The binder, an antibody Fv, covers a patch of Immunity protein 22 from Bacilli made of β-strands and the loops beside them. This surface mixes acidic side chains with aliphatic and aromatic ones, along with a proline and an arginine.

Target sequence: MKTDNTVSIWIGNFKNLTELENYIDLTYDDEGEIVVSDFFNDFKIDINDIDEDLIEKAVLPNETNDISIILRTASYEEQLLCKLNALESLTINKGNTVVLIYNYAYDGSVKSSDYLNFITSVDYR

Starting Fv: VH: QITLKESGPTLVKPTQTLTLTCTFSGFSKSVNSVTVSWIRQPPGKALEWLASIFIGDDKVNNPSLKSRLTVTKDTSKNQVVLTMTNMDPVDTATYYCARPSGSFSLTSGLAIWGQGTLVTVSS VL: DIQMTQSPSSLSTSVGDRVTITCRASQDIYNWLAWYQQKPGKAPKLLIYAASNLQSGVASRFSGSGSGTDFTFTISSLQPEDVATYFCQQQFDLPLTFGQGTKLEIK

Backbone model:
Amino acid sequence: MKTDNTVSIWIGNFKNLTELENYIDLTYDDEGEIVVSDFFNDFKIDINDIDEDLIEKAVLPNETNDISIILRTASYEEQLLCKLNALESLTINKGNTVVLIYNYAYDGSVKSSDYLNFITSVDYR
Amino acid sequence: QITLKESGPTLVKPTQTLTLTCTFSGFSKSVNSVTVSWIRQPPGKALEWLASIFIGDDKVNNPSLKSRLTVTKDTSKNQVVLTMTNMDPVDTATYYCARPSGSFSLTSGLAIWGQGTLVTVSS
Amino acid sequence: DIQMTQSPSSLSTSVGDRVTITCRASQDIYNWLAWYQQKPGKAPKLLIYAASNLQSGVASRFSGSGSGTDFTFTISSLQPEDVATYFCQQQFDLPLTFGQGTKLEIK
Repeated sequence: MKTDNTVSIWIGNFKNLTELENYIDLTYDDEGEIVVSDFFNDFKIDINDIDEDLIEKAVLPNETNDISIILRTASYEEQLLCKLNALESLTINKGNTVVLIYNYAYDGSVKSSDYLNFITSVDYR
Repeated sequence: QITLKESGPTLVKPTQTLTLTCTFSGFSKSVNSVTVSWIRQPPGKALEWLASIFIGDDKVNNPSLKSRLTVTKDTSKNQVVLTMTNMDPVDTATYYCARPSGSFSLTSGLAIWGQGTLVTVSS
Repeated sequence: DIQMTQSPSSLSTSVGDRVTITCRASQDIYNWLAWYQQKPGKAPKLLIYAASNLQSGVASRFSGSGSGTDFTFTISSLQPEDVATYFCQQQFDLPLTFGQGTKLEIK
């Protein structure tokens, strides 16, 4: 759901940024029609609910379960860490990959794919 | 492919305000979706990070220059603008805008740089 | 602030030689270090990120290693086009900081 001031967070594992981009990035076919990526299909996300310009993604050099390392240099890092550290039930498996979709509240209907786990949605401002 | 180009004055007098513009060219992505960093290099000296502006509008300035720097995005023009007040001859440097290949600012290095613009501060 | 100290400040060697440049961080930065090449009048070019990862399109003779505080950049066989200044940069914390550079020349 398109939701101002909310960010949805996924964490997982990829070999490198190119493989993450292949999984997430929207492309266009020869007729100019959008080709929905595997990420949006796996998590059953309606692309009309997101702004693709507000997707942040990174593949870190090493796996970690430390959220402060995973989110290092993300936009709104300080605000996100404050909100996430306040969540008592939050558990994070080791991962090297983070995906953030700003101004979108994912409903959690699919918890995980082969590559990514949905963590939560929080207000970033 | 995205390319960056710095533009602005090449000569500025002491105490004046410098305004530099980083313009993105290429296809597929707007400046809103990427992190941009401003970096300068005085002649013969090391590179110095000035400021970064992240996705949305979050920004961080180098603490040693914090009150002098303003960074903004103009998404309609696909530009990032640096303003630096109270210029001094010690601020003479080549100024660059740069970005990482991914959207997180710093974990993948600064893969894409503008050509740089030399700004000379002199009376 | 995290200080980055490069060694040597300049180096003159022959085509085909192995070149080694070191960088030391004033605190643990894990492997969050990049290496750049800069030719006169040009912007820096990213060669290595995360201490050891070769940037796309960069020749395989360039490599990096290390973690923690001590990092090494290597050119396995120097080529004429490698004449440049090389910088390390830590990517762990703000403010981002750069080494002072190593000027590489051919004898």

Residues are numbered sequentially along each chain, not by an antibody scheme. All structures and outcomes here are computed rather than measured, with changes in binding reflecting how a structure prediction model rates each variant's interface.

## Step 1: light-chain N31R

With light-chain N31R, the Fv is predicted to bind more weakly than the start. The asparagine rests against target P61. Arginine is longer and charged, and may fit poorly there, but the variant cannot be placed reliably enough to show why. The start remains the running best.

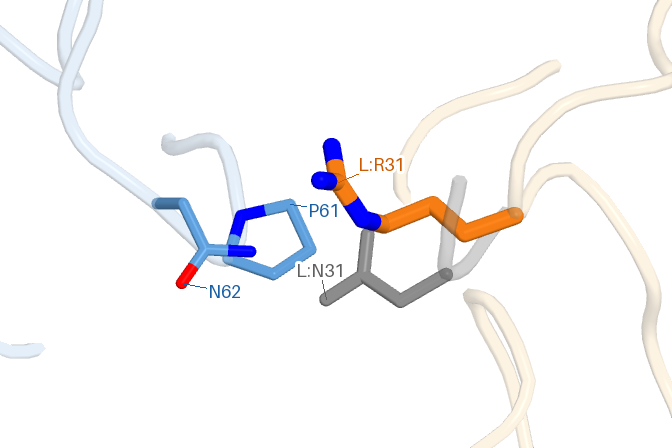
Light-chain N31R beside target P61 and N62, with the old side chain in gray, the new one in orange and target residues in blue. Only one of the repeated predictions is pictured each time, with dashes for its possible hydrogen bonds; the description keeps to bonds found in a majority of the models.

## Step 2: heavy-chain I55G

Heavy-chain I55G ranks worse and is dropped. The isoleucine, in CDR-H2, lies against target L54, E56 and Y102. Glycine removes that side chain and loosens the backbone, either of which could hurt, although the variant's own pose is uncertain.

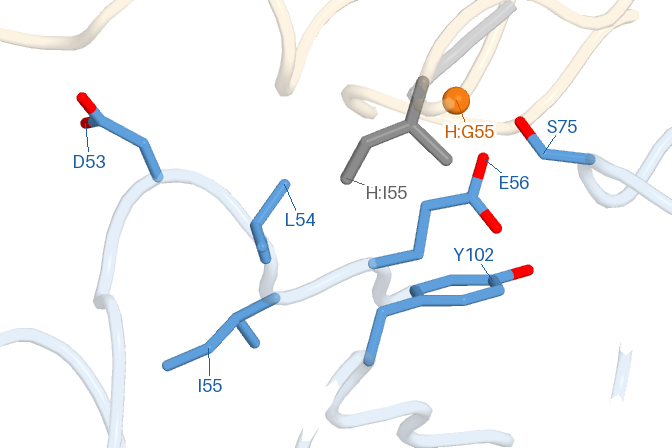
Heavy-chain I55G laid onto the earlier pose, near target L54, E56 and Y102.

## Step 3: heavy-chain G56A and D57F

When heavy-chain G56A and D57F are made together, computed binding goes up sharply. The glycine only grazes target Y76, whereas the alanine hydrogen-bonds to it through its backbone and nestles against target Y102 and Y124. Heavy-chain position 57 hardly reaches Y76 with either side chain. Nearby, heavy-chain D58 gains contact with target S75 and a backbone hydrogen bond to Y76.

The added methyl group plausibly settles the loop among the tyrosines, though this step cannot separate the two mutations. Both enter the running best.

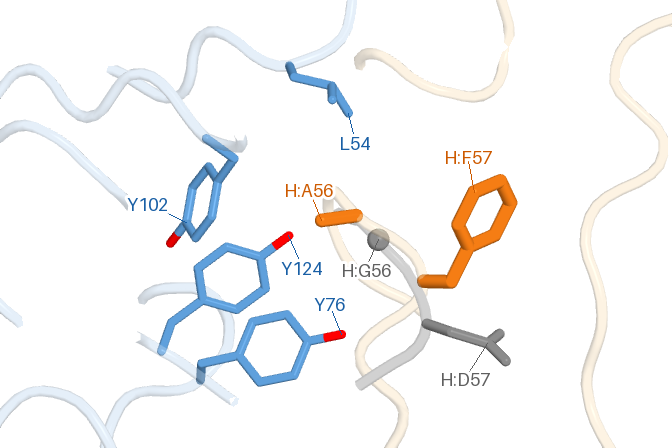
Heavy-chain G56A and D57F with target L54, Y76, Y102 and Y124.

## Step 4: heavy-chain I55T and D58M, light-chain W32Y

Combining heavy-chain I55T and D58M with light-chain W32Y has a strongly negative predicted effect. Beforehand, the isoleucine covers target L54, E56 and Y102, the aspartate hydrogen-bonds with target Y76, and the tryptophan leans on target R72. Threonine and tyrosine offer less nonpolar surface, and methionine lacks the carboxylate. No dependable pose emerges, so the blame cannot be divided, and none is kept.

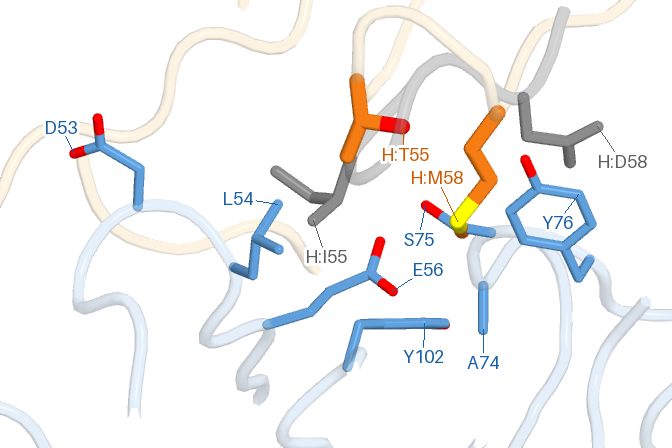
Heavy-chain I55T and D58M laid onto the earlier pose, with target L54, E56, S75, Y76 and Y102.

## Step 5: heavy-chain T107V

The heavy-chain T107V variant is predicted to bind more tightly and becomes the running best. Threonine at this CDR-H3 position merely brushes target A58, while valine sits against target P61. The two are nearly the same shape, so exchanging a hydroxyl for a methyl probably gives the nonpolar proline ring a better partner.

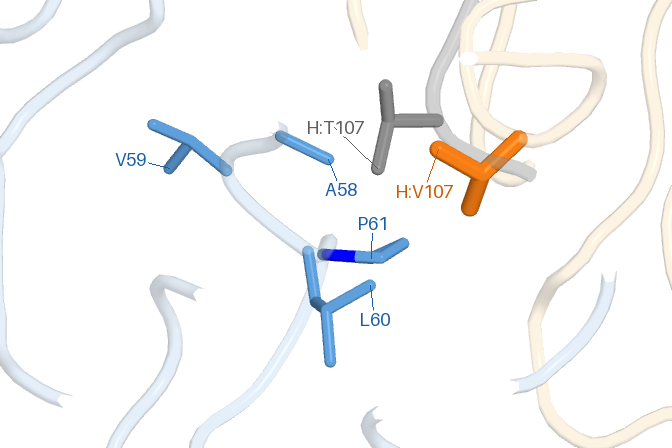
Heavy-chain T107V beside target A58, V59, L60 and P61.

## Step 6: heavy-chain S101I and S103I

Heavy-chain S101I and S103I together rank far worse, and both serines stay. The first lies at the fringe of target L17, and the second skims target I55, E56 and K57. After mutation, heavy-chain I101 finds no lasting partner and I103 presses on target E56. Branched hydrophobic groups may disturb CDR-H3 or crowd that carboxylate, but the contacts alone do not explain so large a loss.

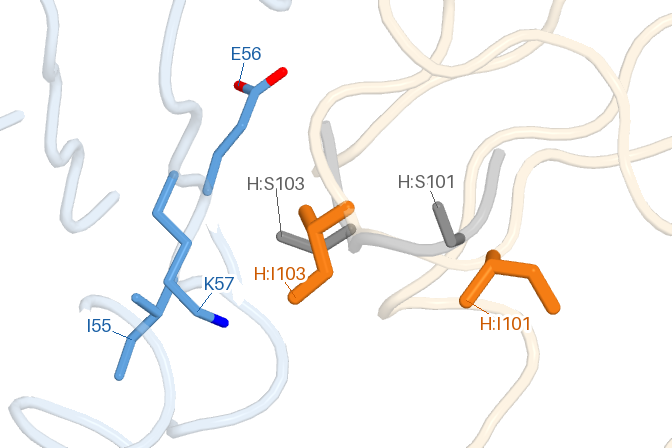
Heavy-chain S103I and S101I with target I55, E56 and K57.

## Step 7: heavy-chain S33V

With heavy-chain S33V, computed binding goes down, so serine is retained. Both side chains touch target D53, but valine presumably suits an acidic neighbor less well. Elsewhere, heavy-chain A56 loses contact with target Y102, and light-chain D93 comes near the like charge of target E77.

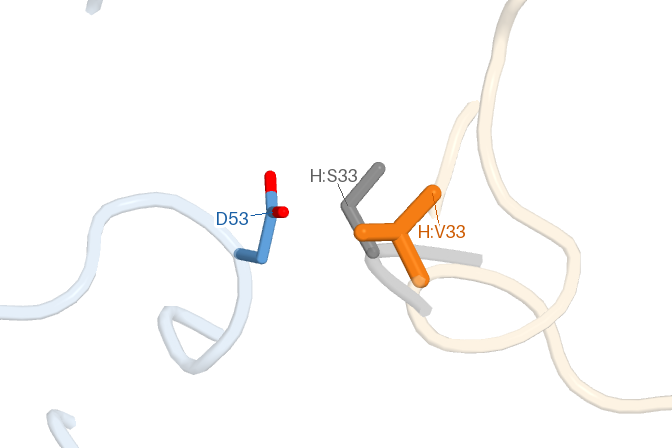
Heavy-chain S33V next to target D53.

## Step 8: heavy-chain F54R, F57V and D58N

For heavy-chain F54R, F57V and D58N, the predicted effect is negative. Arginine keeps the phenylalanine's contact with target S75 and adds hydrogen bonds to the backbone of target T73 and S75. Valine stays peripheral. Asparagine trades the aspartate's hydrogen bonds with target Y76 for bonding to the S75 backbone. Heavy-chain A56 gains packing against Y76, while heavy-chain V107 leaves target P61.

New hydrogen bonds need not repay what is lost around them. The running best is unchanged.

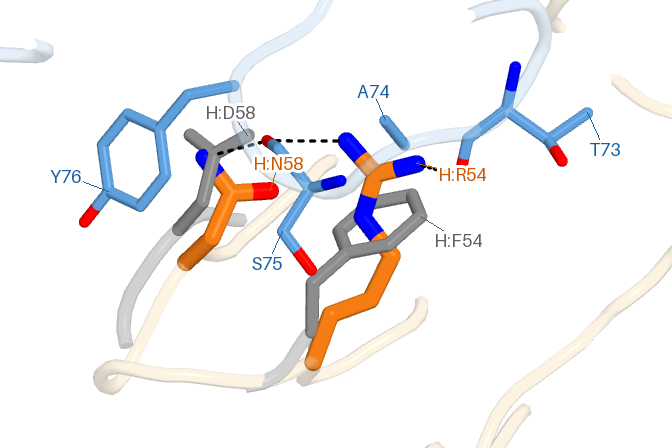
Heavy-chain D58N and F54R along target T73, A74, S75 and Y76.

## Step 9: heavy-chain F57D

Heavy-chain F57D, which restores the starting residue, ranks better and is carried forward. Neither side chain makes much contact with target Y76, and the one new feature, light-chain D93 approaching target E77, does not explain a gain. Aspartate may simply suit an exposed loop position. The result also suggests that G56A supplies the benefit in step 3.

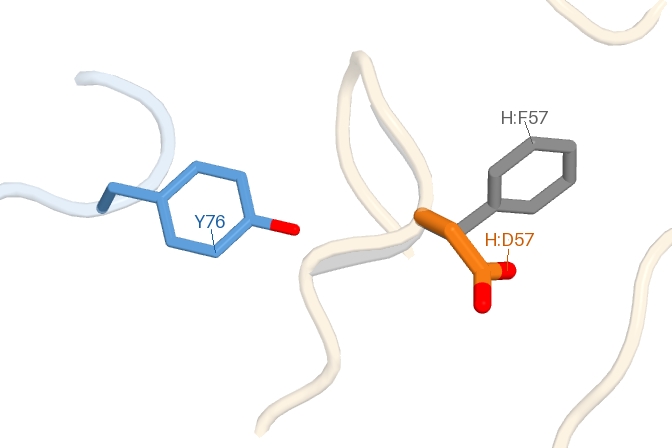
Heavy-chain F57D near target Y76.

## Step 10: heavy-chain A56M and F104Y, light-chain W32V

A variant with heavy-chain A56M and F104Y plus light-chain W32V is predicted to bind much more weakly. Methionine keeps the alanine's partners and adds target L54 and R125. Where the phenylalanine meets target E56, tyrosine also reaches K57, A58, T73, A74 and V98 and hydrogen-bonds to the backbone of target I70. Valine, however, loses the tryptophan's hold on target L60, P61 and R72.

Hydrogen bonds from heavy-chain S30 to target D53 and from light-chain N31 to target N62 also disappear. Despite the added contacts, the set is discarded.

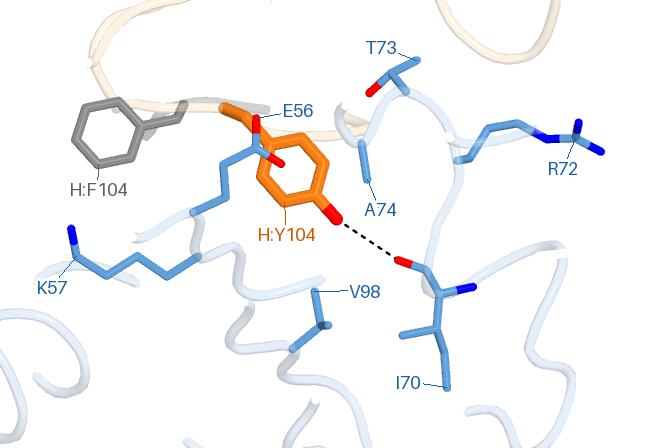
Heavy-chain F104Y among target E56, K57, I70, T73, A74 and V98.

## Step 11: light-chain W32V

Light-chain W32V alone ranks worse and is not kept. Contact from this position to target L60, P61 and R72 again vanishes, and new contacts to R72 from heavy-chain L106 and light-chain F92 do not compensate. Valine seems too short to span what the indole ring covers. The loss is smaller than in step 10, suggesting that the heavy-chain pair there carries its own cost.

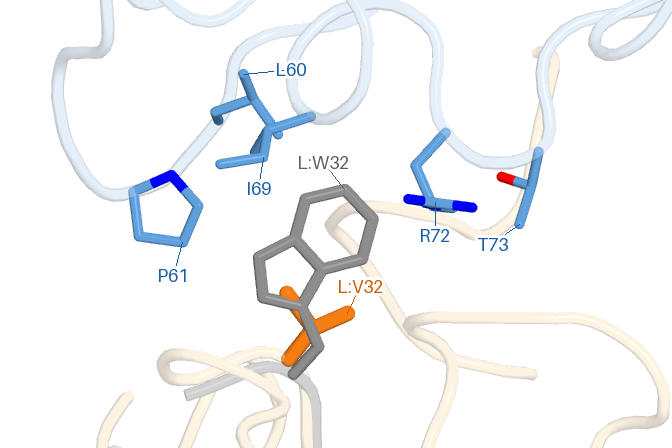
Light-chain W32V with target L60, P61, I69, R72 and T73.

## Step 12: heavy-chain N32R and S108H, light-chain Q91V

With heavy-chain N32R and S108H and light-chain Q91V, computed binding goes up. The asparagine simply touches target D53, whereas arginine forms salt bridges with both D51 and D53 in that acidic loop. Histidine hydrogen-bonds to the backbone of target V59, where serine has no stable contact. Light-chain position 91 remains at the margin of target T73.

Surrounding contacts rearrange: heavy-chain A56, for example, gains a backbone hydrogen bond to target R125 and loses target Y102. Charge pairing and the histidine's reach are plausible causes, but neither is tested alone. All three mutations join the running best.

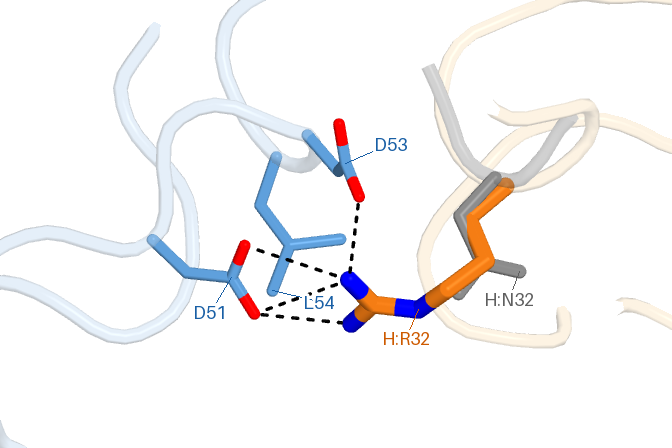
Heavy-chain N32R beside target D51, D53 and L54.

## Step 13: heavy-chain G102H, light-chain W32Q and D93E

Heavy-chain G102H with light-chain W32Q and D93E ranks far worse and is set aside. The glycine's faint contact with target L17 and E21 gives way to an equally faint one between histidine and target E52. Glutamine meets target T73 instead of the tryptophan's partner R72, which light-chain position 93 only skirts in either form. The pose shifts and CDR-H2 loses contacts with target S75 and Y124, perhaps because the ring is gone or because CDR-H3 needs its glycine.

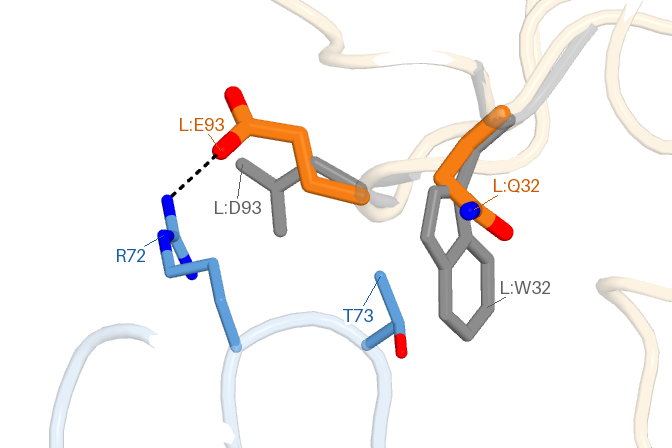
Light-chain W32Q and D93E near target R72 and T73, with the old binder laid onto the new pose.

## Step 14: heavy-chain D58Y

Heavy-chain D58Y leaves predicted binding about the same, and the running best stands. Tyrosine still lies against target S75 and Y76 but lacks the aspartate's hydrogen bonds. Heavy-chain D57 gains a salt bridge to target R125, while heavy-chain S103 loses target A58. These gains and losses may roughly cancel.

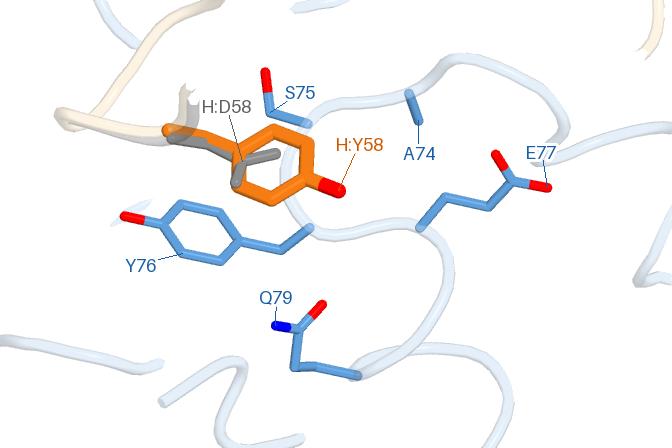
Heavy-chain D58Y with target A74, S75, Y76, E77 and Q79.

## What the target asks of a binder

The overall best design comes from step 12. It carries heavy-chain N32R, G56A, T107V and S108H with light-chain Q91V, ranks far better than the start, and has a confidently predicted interface.

Final Fv: VH: QITLKESGPTLVKPTQTLTLTCTFSGFSKSVRSVTVSWIRQPPGKALEWLASIFIADDKVNNPSLKSRLTVTKDTSKNQVVLTMTNMDPVDTATYYCARPSGSFSLVHGLAIWGQGTLVTVSS VL: DIQMTQSPSSLSTSVGDRVTITCRASQDIYNWLAWYQQKPGKAPKLLIYAASNLQSGVASRFSGSGSGTDFTFTISSLQPEDVATYFCQQVFDLPLTFGQGTKLEIK

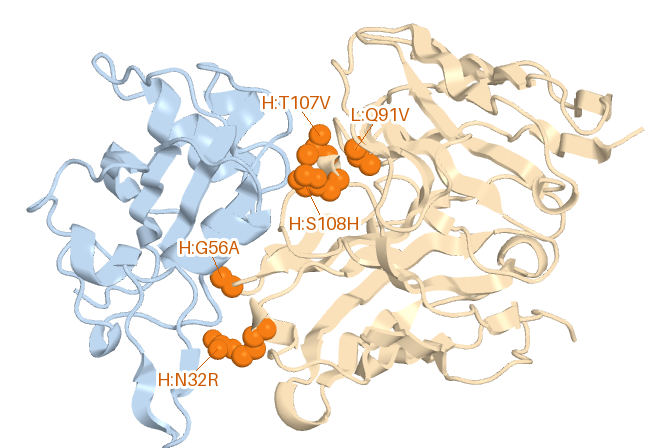
The final complex, with the target in pale blue, the binder in pale orange and side chains that differ from the start as orange spheres.

The predictions favor a nonpolar center. Heavy-chain I55 covers target L54, E56 and Y102, heavy-chain F104 spreads over the strands around target A58, V98 and L100, and heavy-chain V107 meets target P61. A small alanine at heavy-chain 56 appears to suit the target's tyrosines, and light-chain W32 supplies a broad ring against target R72.

Around this center, the preferred designs are polar. They place heavy-chain R32 and S33 at the target's acidic D51 and D53 loop and heavy-chain H108 at the backbone of target V59, although R32 and H108 are supported only as part of a group. Aspartate outranks phenylalanine at peripheral heavy-chain 57, and heavy-chain 58 accepts aspartate or tyrosine.

The predictions argue against shrinking heavy-chain I55 or light-chain W32, putting arginine at light-chain 31, and placing branched hydrophobic residues at heavy-chain 33 or at 101 and 103 together. They also caution against judging a variant by its new contacts without checking which existing ones it gives up.